Q: The target is a bacterial antibiotic biosynthesis monooxygenase: MHTAFIRIKVRTDSAESVAAAMRALVAPTLAEQGCHVYSFYRDLDDPSLFLCFEQWASRADLDTHGSTAHVQAFLRAFGPVIERWESNHATTLTNEYDSCNEP

The starting nanobody is: DVQLVESGGGLVQAGGSLRLSCAASGFTFNDIFWYWGRQAPGKGREWVSDINSSDGDTYYASSVKGRFTISRDNAKNTLYLQMNNLKPEDTALYYCVKFGFSPKYGLLIVWGQGTQVTVSS

Where do they meet?

A: On target helices and neighbouring strands. Numbering each chain sequentially, binder F33, W47, D50 and Y59 surround target R76, while CDR3 residues F99, L107 and I109 cover target W85. All structures and binding outcomes here are computed, not measured.

Q: What does the first trial, N52S+F99L, do?

A: In CDR2, N52 grazes target Q72; F99 rests against target L75, I82 and W85. The pair is predicted to impair binding. No reliable pose emerges, so contacts cannot explain why.

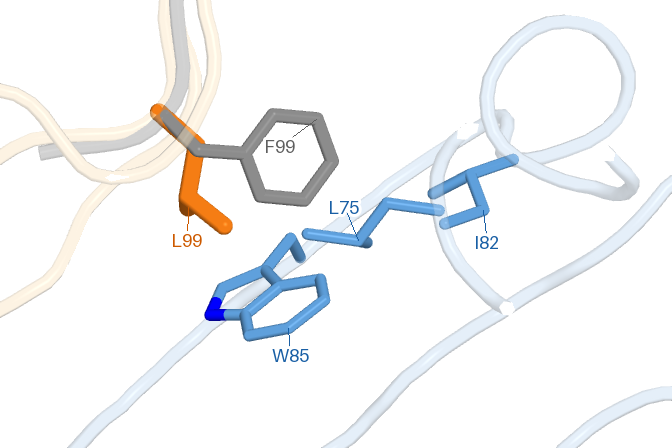
F99L beside target L75, I82 and W85, with the old side chain gray, the new orange and target residues blue. The close-ups each come from a single predicted structure, whose polar contacts are dashed; the text follows the consensus of the predictions, so the two can differ.

Q: And N52L+G106D?

A: N52 lightly touches target Q72, as G106 in CDR3 does target H89. This variant is expected to be a weaker binder than the start. Its placement is uncertain, and neither mutation can be blamed alone.

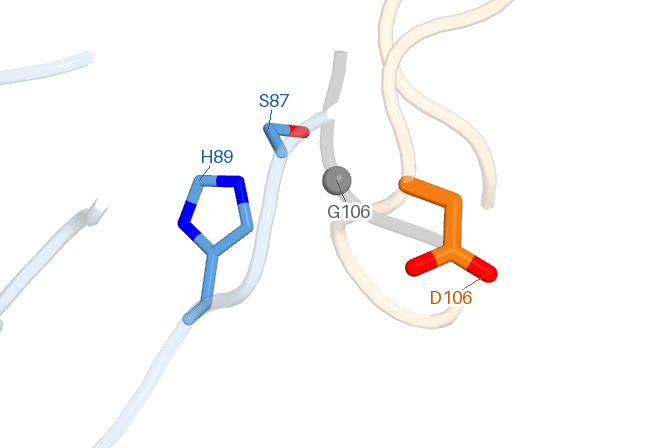
G106D beside target S87 and H89.

Q: What about N52G+S54G?

A: N52 skims target Q72, while its neighbour S54 has no steady partner. The glycines are predicted to impair binding. They may loosen CDR2, though there is no dependable pose to check.

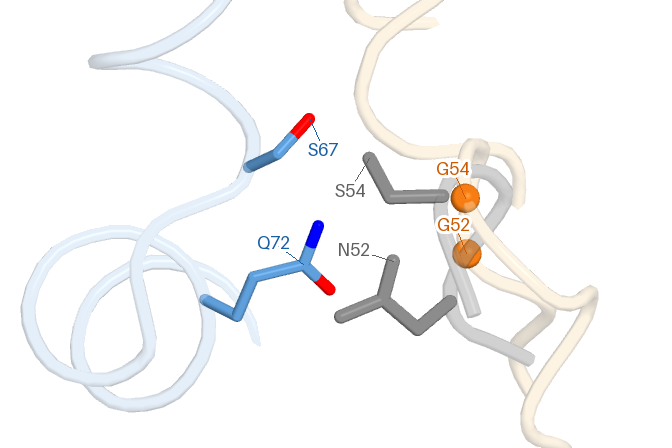
N52G+S54G near target S67 and Q72.

Q: How does D57S+G106D fare?

A: D57 in CDR2 makes no steady contact, and G106 just reaches target H89. Together the mutations are predicted to improve binding, making this the current lead. S57 stays unengaged and D106 brushes target S87. Binder Y105 gains target R59, while binder R45 and F101 lose target P80 and L62, respectively. G106D also appeared in a losing pair, so its companion mutation seems to matter.

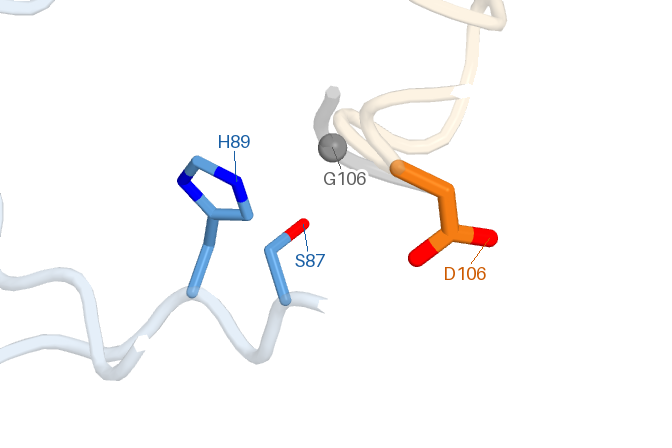
G106D with target S87 and H89.

Q: From there, F33L+N52F+L107G?

A: F33 in CDR1 lies against target Q72, L75 and R76, N52 grazes target S67 and Q72, and L107 covers target W85. A much weaker binder is expected. The pose is unresolved, but shrinking two hydrophobic side chains plausibly costs packing.

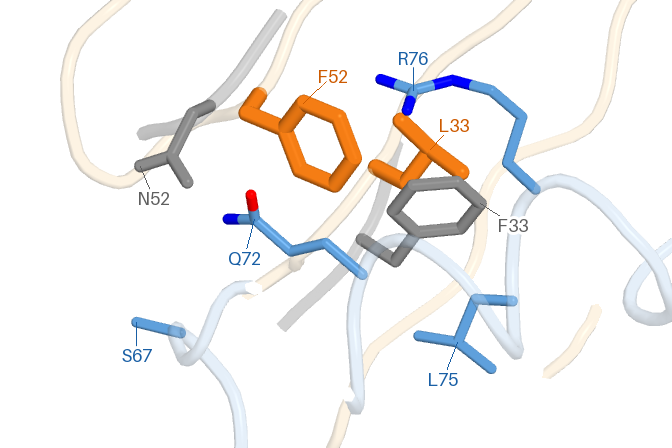
F33L+N52F near target S67, Q72, L75 and R76.

Q: What happens with F99N+Y105I?

A: F99 sits on target L75, I82 and W85. Y105 meets target R59 and H89, with a backbone hydrogen bond to the latter. The change is predicted to impair binding severely. No clear pose results; polar asparagine probably suits that greasy patch poorly.

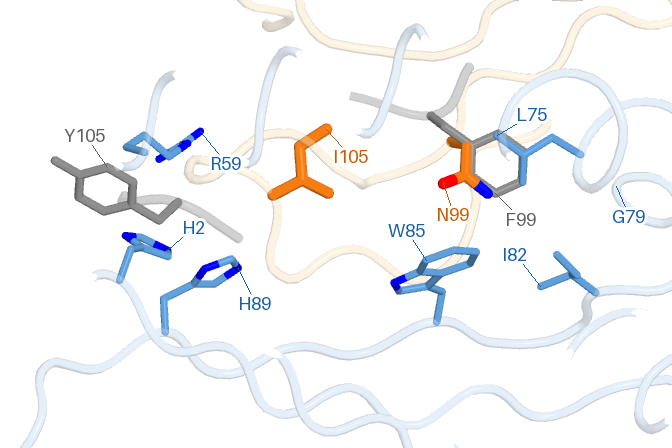
F99N+Y105I laid onto the earlier pose, near target R59, L75, W85 and H89.

Q: And F33Y+Y105L?

A: F33 contacts target Q72, L75 and R76, and Y105 spans target R59 and H89. This is expected to be a far weaker binder. Without a trustworthy pose, the added hydroxyl and the lost ring both remain suspects.

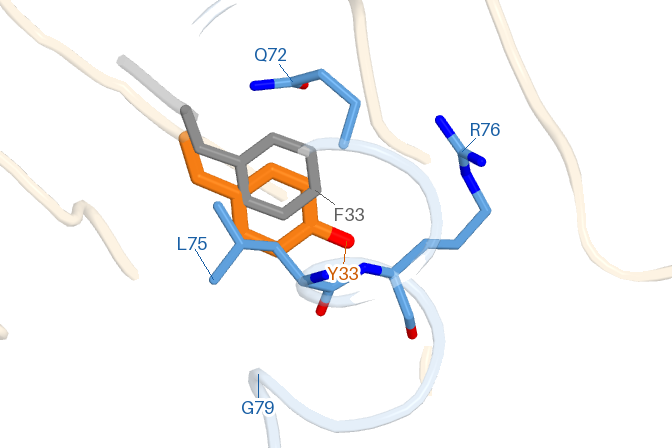
F33Y among target Q72, L75, R76 and G79.

Q: What of Y105Q+I109L?

A: Y105 leans on target R59 and H89, and I109 on target I82 and W85. Predicted binding is about unchanged, so the current lead stays. Q105 hydrogen-bonds to target R59 and L109 keeps both partners, while other contacts come and go. A ring at binder position 105 thus appears dispensable here.

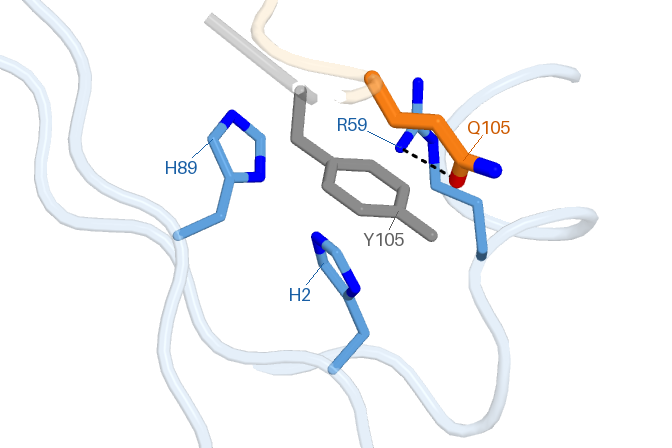
Y105Q beside target H2, R59 and H89.

Q: How about S54G+Y105R+I109N?

A: In the current lead, S54 hydrogen-bonds to target S67, Y105 meets target R59 and H89, and I109 covers target I82 and W85. The trio is predicted to impair binding greatly. Its geometry is uncertain, but arginine could repel target R59, and asparagine gives up hydrophobic surface.

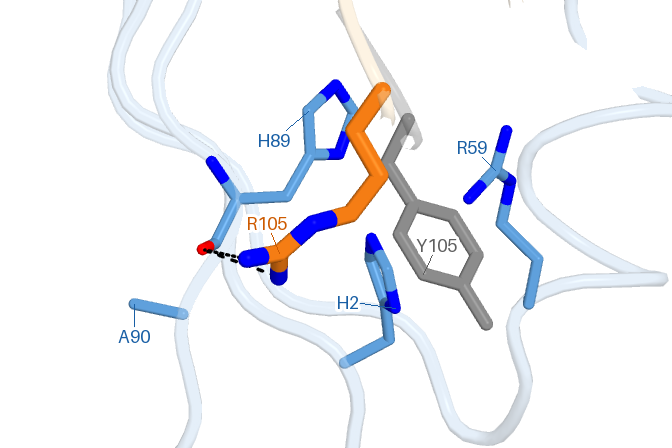
Y105R near target H2, R59, H89 and A90.

Q: What does D50E+F101Q do?

A: D50 in CDR2 forms a salt bridge with target R76; F101 in CDR3 skims target R59 and D63. The result is expected to be a much weaker binder, with no settled pose. Glutamate keeps the charge, so its extra length or the lost ring may be responsible.

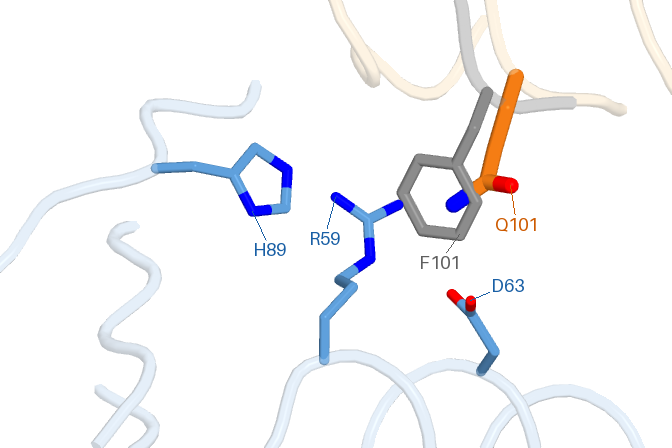
F101Q near target R59, D63 and H89.

Q: And D50W+Y59E?

A: Both binder residues hold target R76, D50 by charge and Y59 by packing. Replacing them is predicted to impair binding sharply. The complex is poorly defined; perhaps the relocated acid cannot replace the bridge, or tryptophan crowds the site.

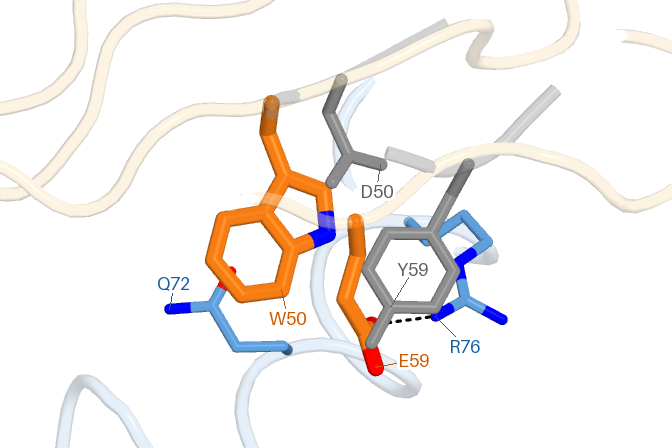
D50W+Y59E beside target Q72 and R76.

Q: What about D50Q+Y59F?

A: The same bridge and packing at target R76 are involved. Again, a far weaker binder is expected, and it cannot be placed reliably. Since phenylalanine preserves the ring, the lost charge is the likelier cause, though it is not isolated.

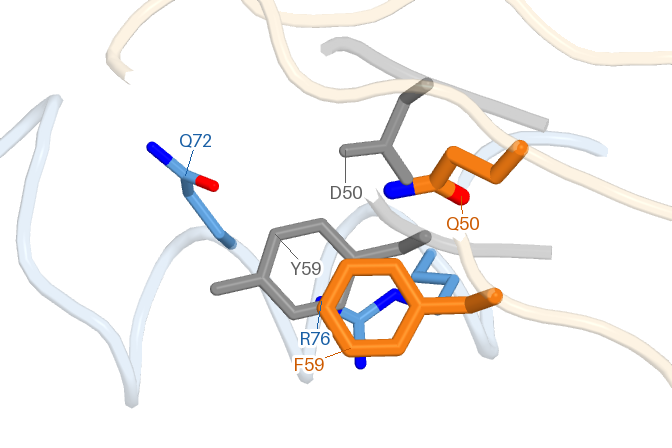
D50Q+Y59F beside target Q72 and R76.

Q: And D50Q+F101V?

A: D50 pairs with target R76, and F101 brushes target R59 and D63. This too is predicted to impair binding heavily, leaving no credible pose. Every D50 replacement fares badly, suggesting that aspartate's charge and reach both matter, although each comes with a second mutation.

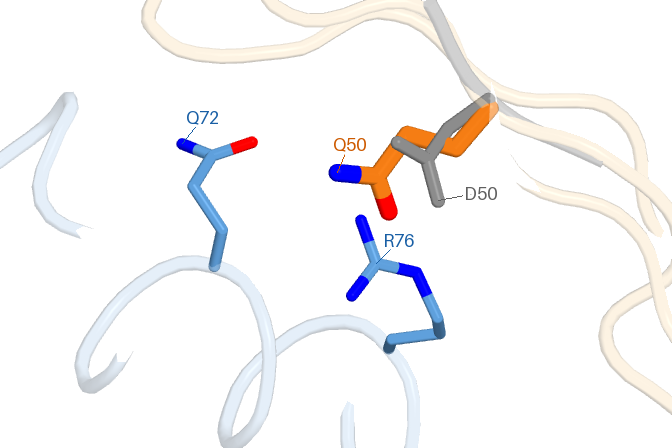
D50Q laid onto the earlier pose, with target Q72 and R76.

Q: How does N30R+N52S+F101Y fare?

A: N30 in CDR1 has no steady partner, N52 grazes target S67 and Q72, and F101 skims target R59 and D63. The variant is expected to be a stronger binder and becomes the current lead. R30 packs against target D63 and forms a salt bridge with it. S52 sits free, Y101 lightly touches target R59, L62, D63 and H89, and binder F33 loses target Q72. The new charge pair is a plausible reason, but the three mutations cannot be separated.

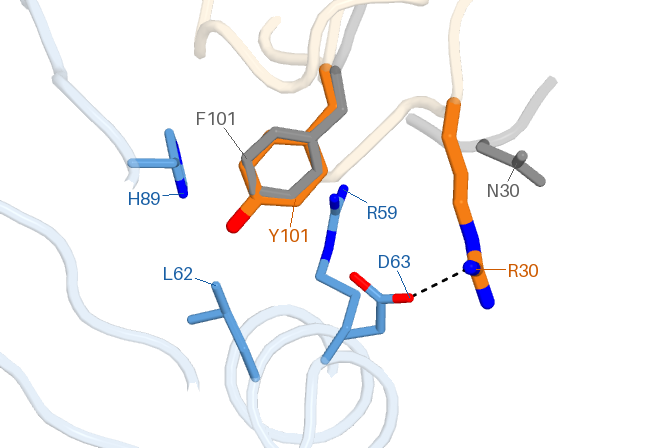
N30R+F101Y near target R59, L62, D63 and H89.

Q: On that background, F99L+P103E?

A: F99 rests on target L75, I82 and W85, while P103 in CDR3 has no lasting contact. The pair is predicted to improve binding greatly, and is carried forward. L99 keeps target L75 and W85; E103 finds no steady partner. Binder Y35 shifts from target P80 to G79, hydrogen-bonding to its backbone, and binder F33 regains target Q72. Binder Y105 loses its packing on target R59 and its backbone bond to target H89.

A smaller side chain or the removal of proline may let the loop settle differently. F99L was in a losing pair earlier, so any benefit from leucine probably depends on context.

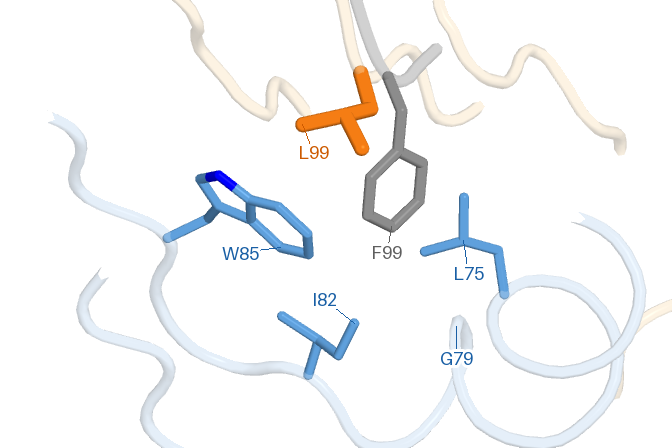
F99L among target L75, G79, I82 and W85.

Q: What happens with I32L+L99Y+I109T?

A: I32 in CDR1 touches target G66 and makes a backbone hydrogen bond to target Q72. L99 covers target L75 and W85, and I109 target I82 and W85. A much weaker binder is expected. L32 loses the hydrogen bond, Y99 retains only target L75, and T109 disengages. Reduced packing on target W85 likely contributes.

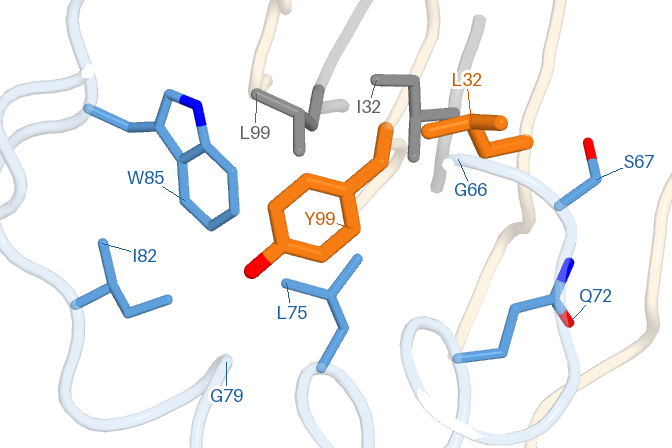
I32L+L99Y near target G66, Q72, L75 and W85.

Q: And I32F+S54N+Y105F?

A: I32 engages target G66 and Q72, S54 brushes target S67, and Y105 now lies against target H2 and H89. These mutations are predicted to impair binding severely. F32 keeps target G66 but loses the bond to Q72, N54 has no steady partner, and F105 meets target R59 and makes a backbone bond to H89. Both I32 replacements lose the same bond, hinting that isoleucine helps position CDR1.

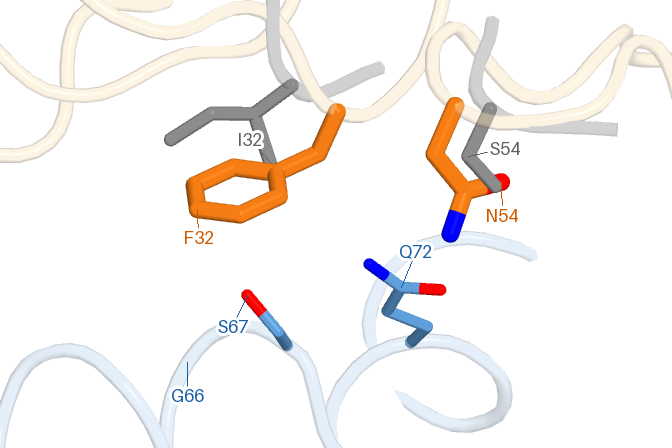
I32F+S54N near target G66, S67 and Q72, with the old binder laid onto the new pose.

Q: Which design is best overall?

A: The one carrying N30R+N52S+D57S+F99L+F101Y+P103E+G106D, expected to be a far stronger binder than the start: DVQLVESGGGLVQAGGSLRLSCAASGFTFRDIFWYWGRQAPGKGREWVSDISSSDGSTYYASSVKGRFTISRDNAKNTLYLQMNNLKPEDTALYYCVKLGYSEKYDLLIVWGQGTQVTVSS

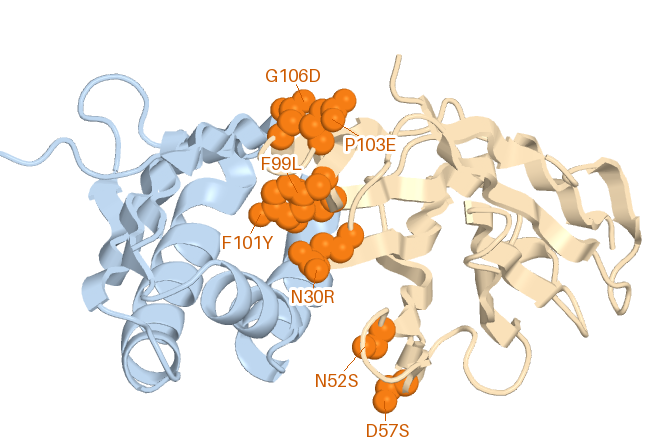
The final complex, with the target pale blue, the binder pale orange and mutated side chains as orange spheres.

Q: What does this target want from a binder?

A: The predictions favor aspartate at binder position 50 facing target R76, surrounded by aromatic F33, W47 and Y59. They favor hydrophobic side chains at binder positions 99, 107 and 109 over target L75, I82 and W85. Around these, the best design pairs binder R30 with target D63, keeps binder I32 by target G66 and Q72, and has binder Y35 hydrogen-bonding to target G79. Binder position 105 can accept glutamine as well as tyrosine.

They argue against replacing binder D50, I32 or F33, or putting polar groups at 99 and 109. Because mutations always come in groups, each of these preferences remains an inference.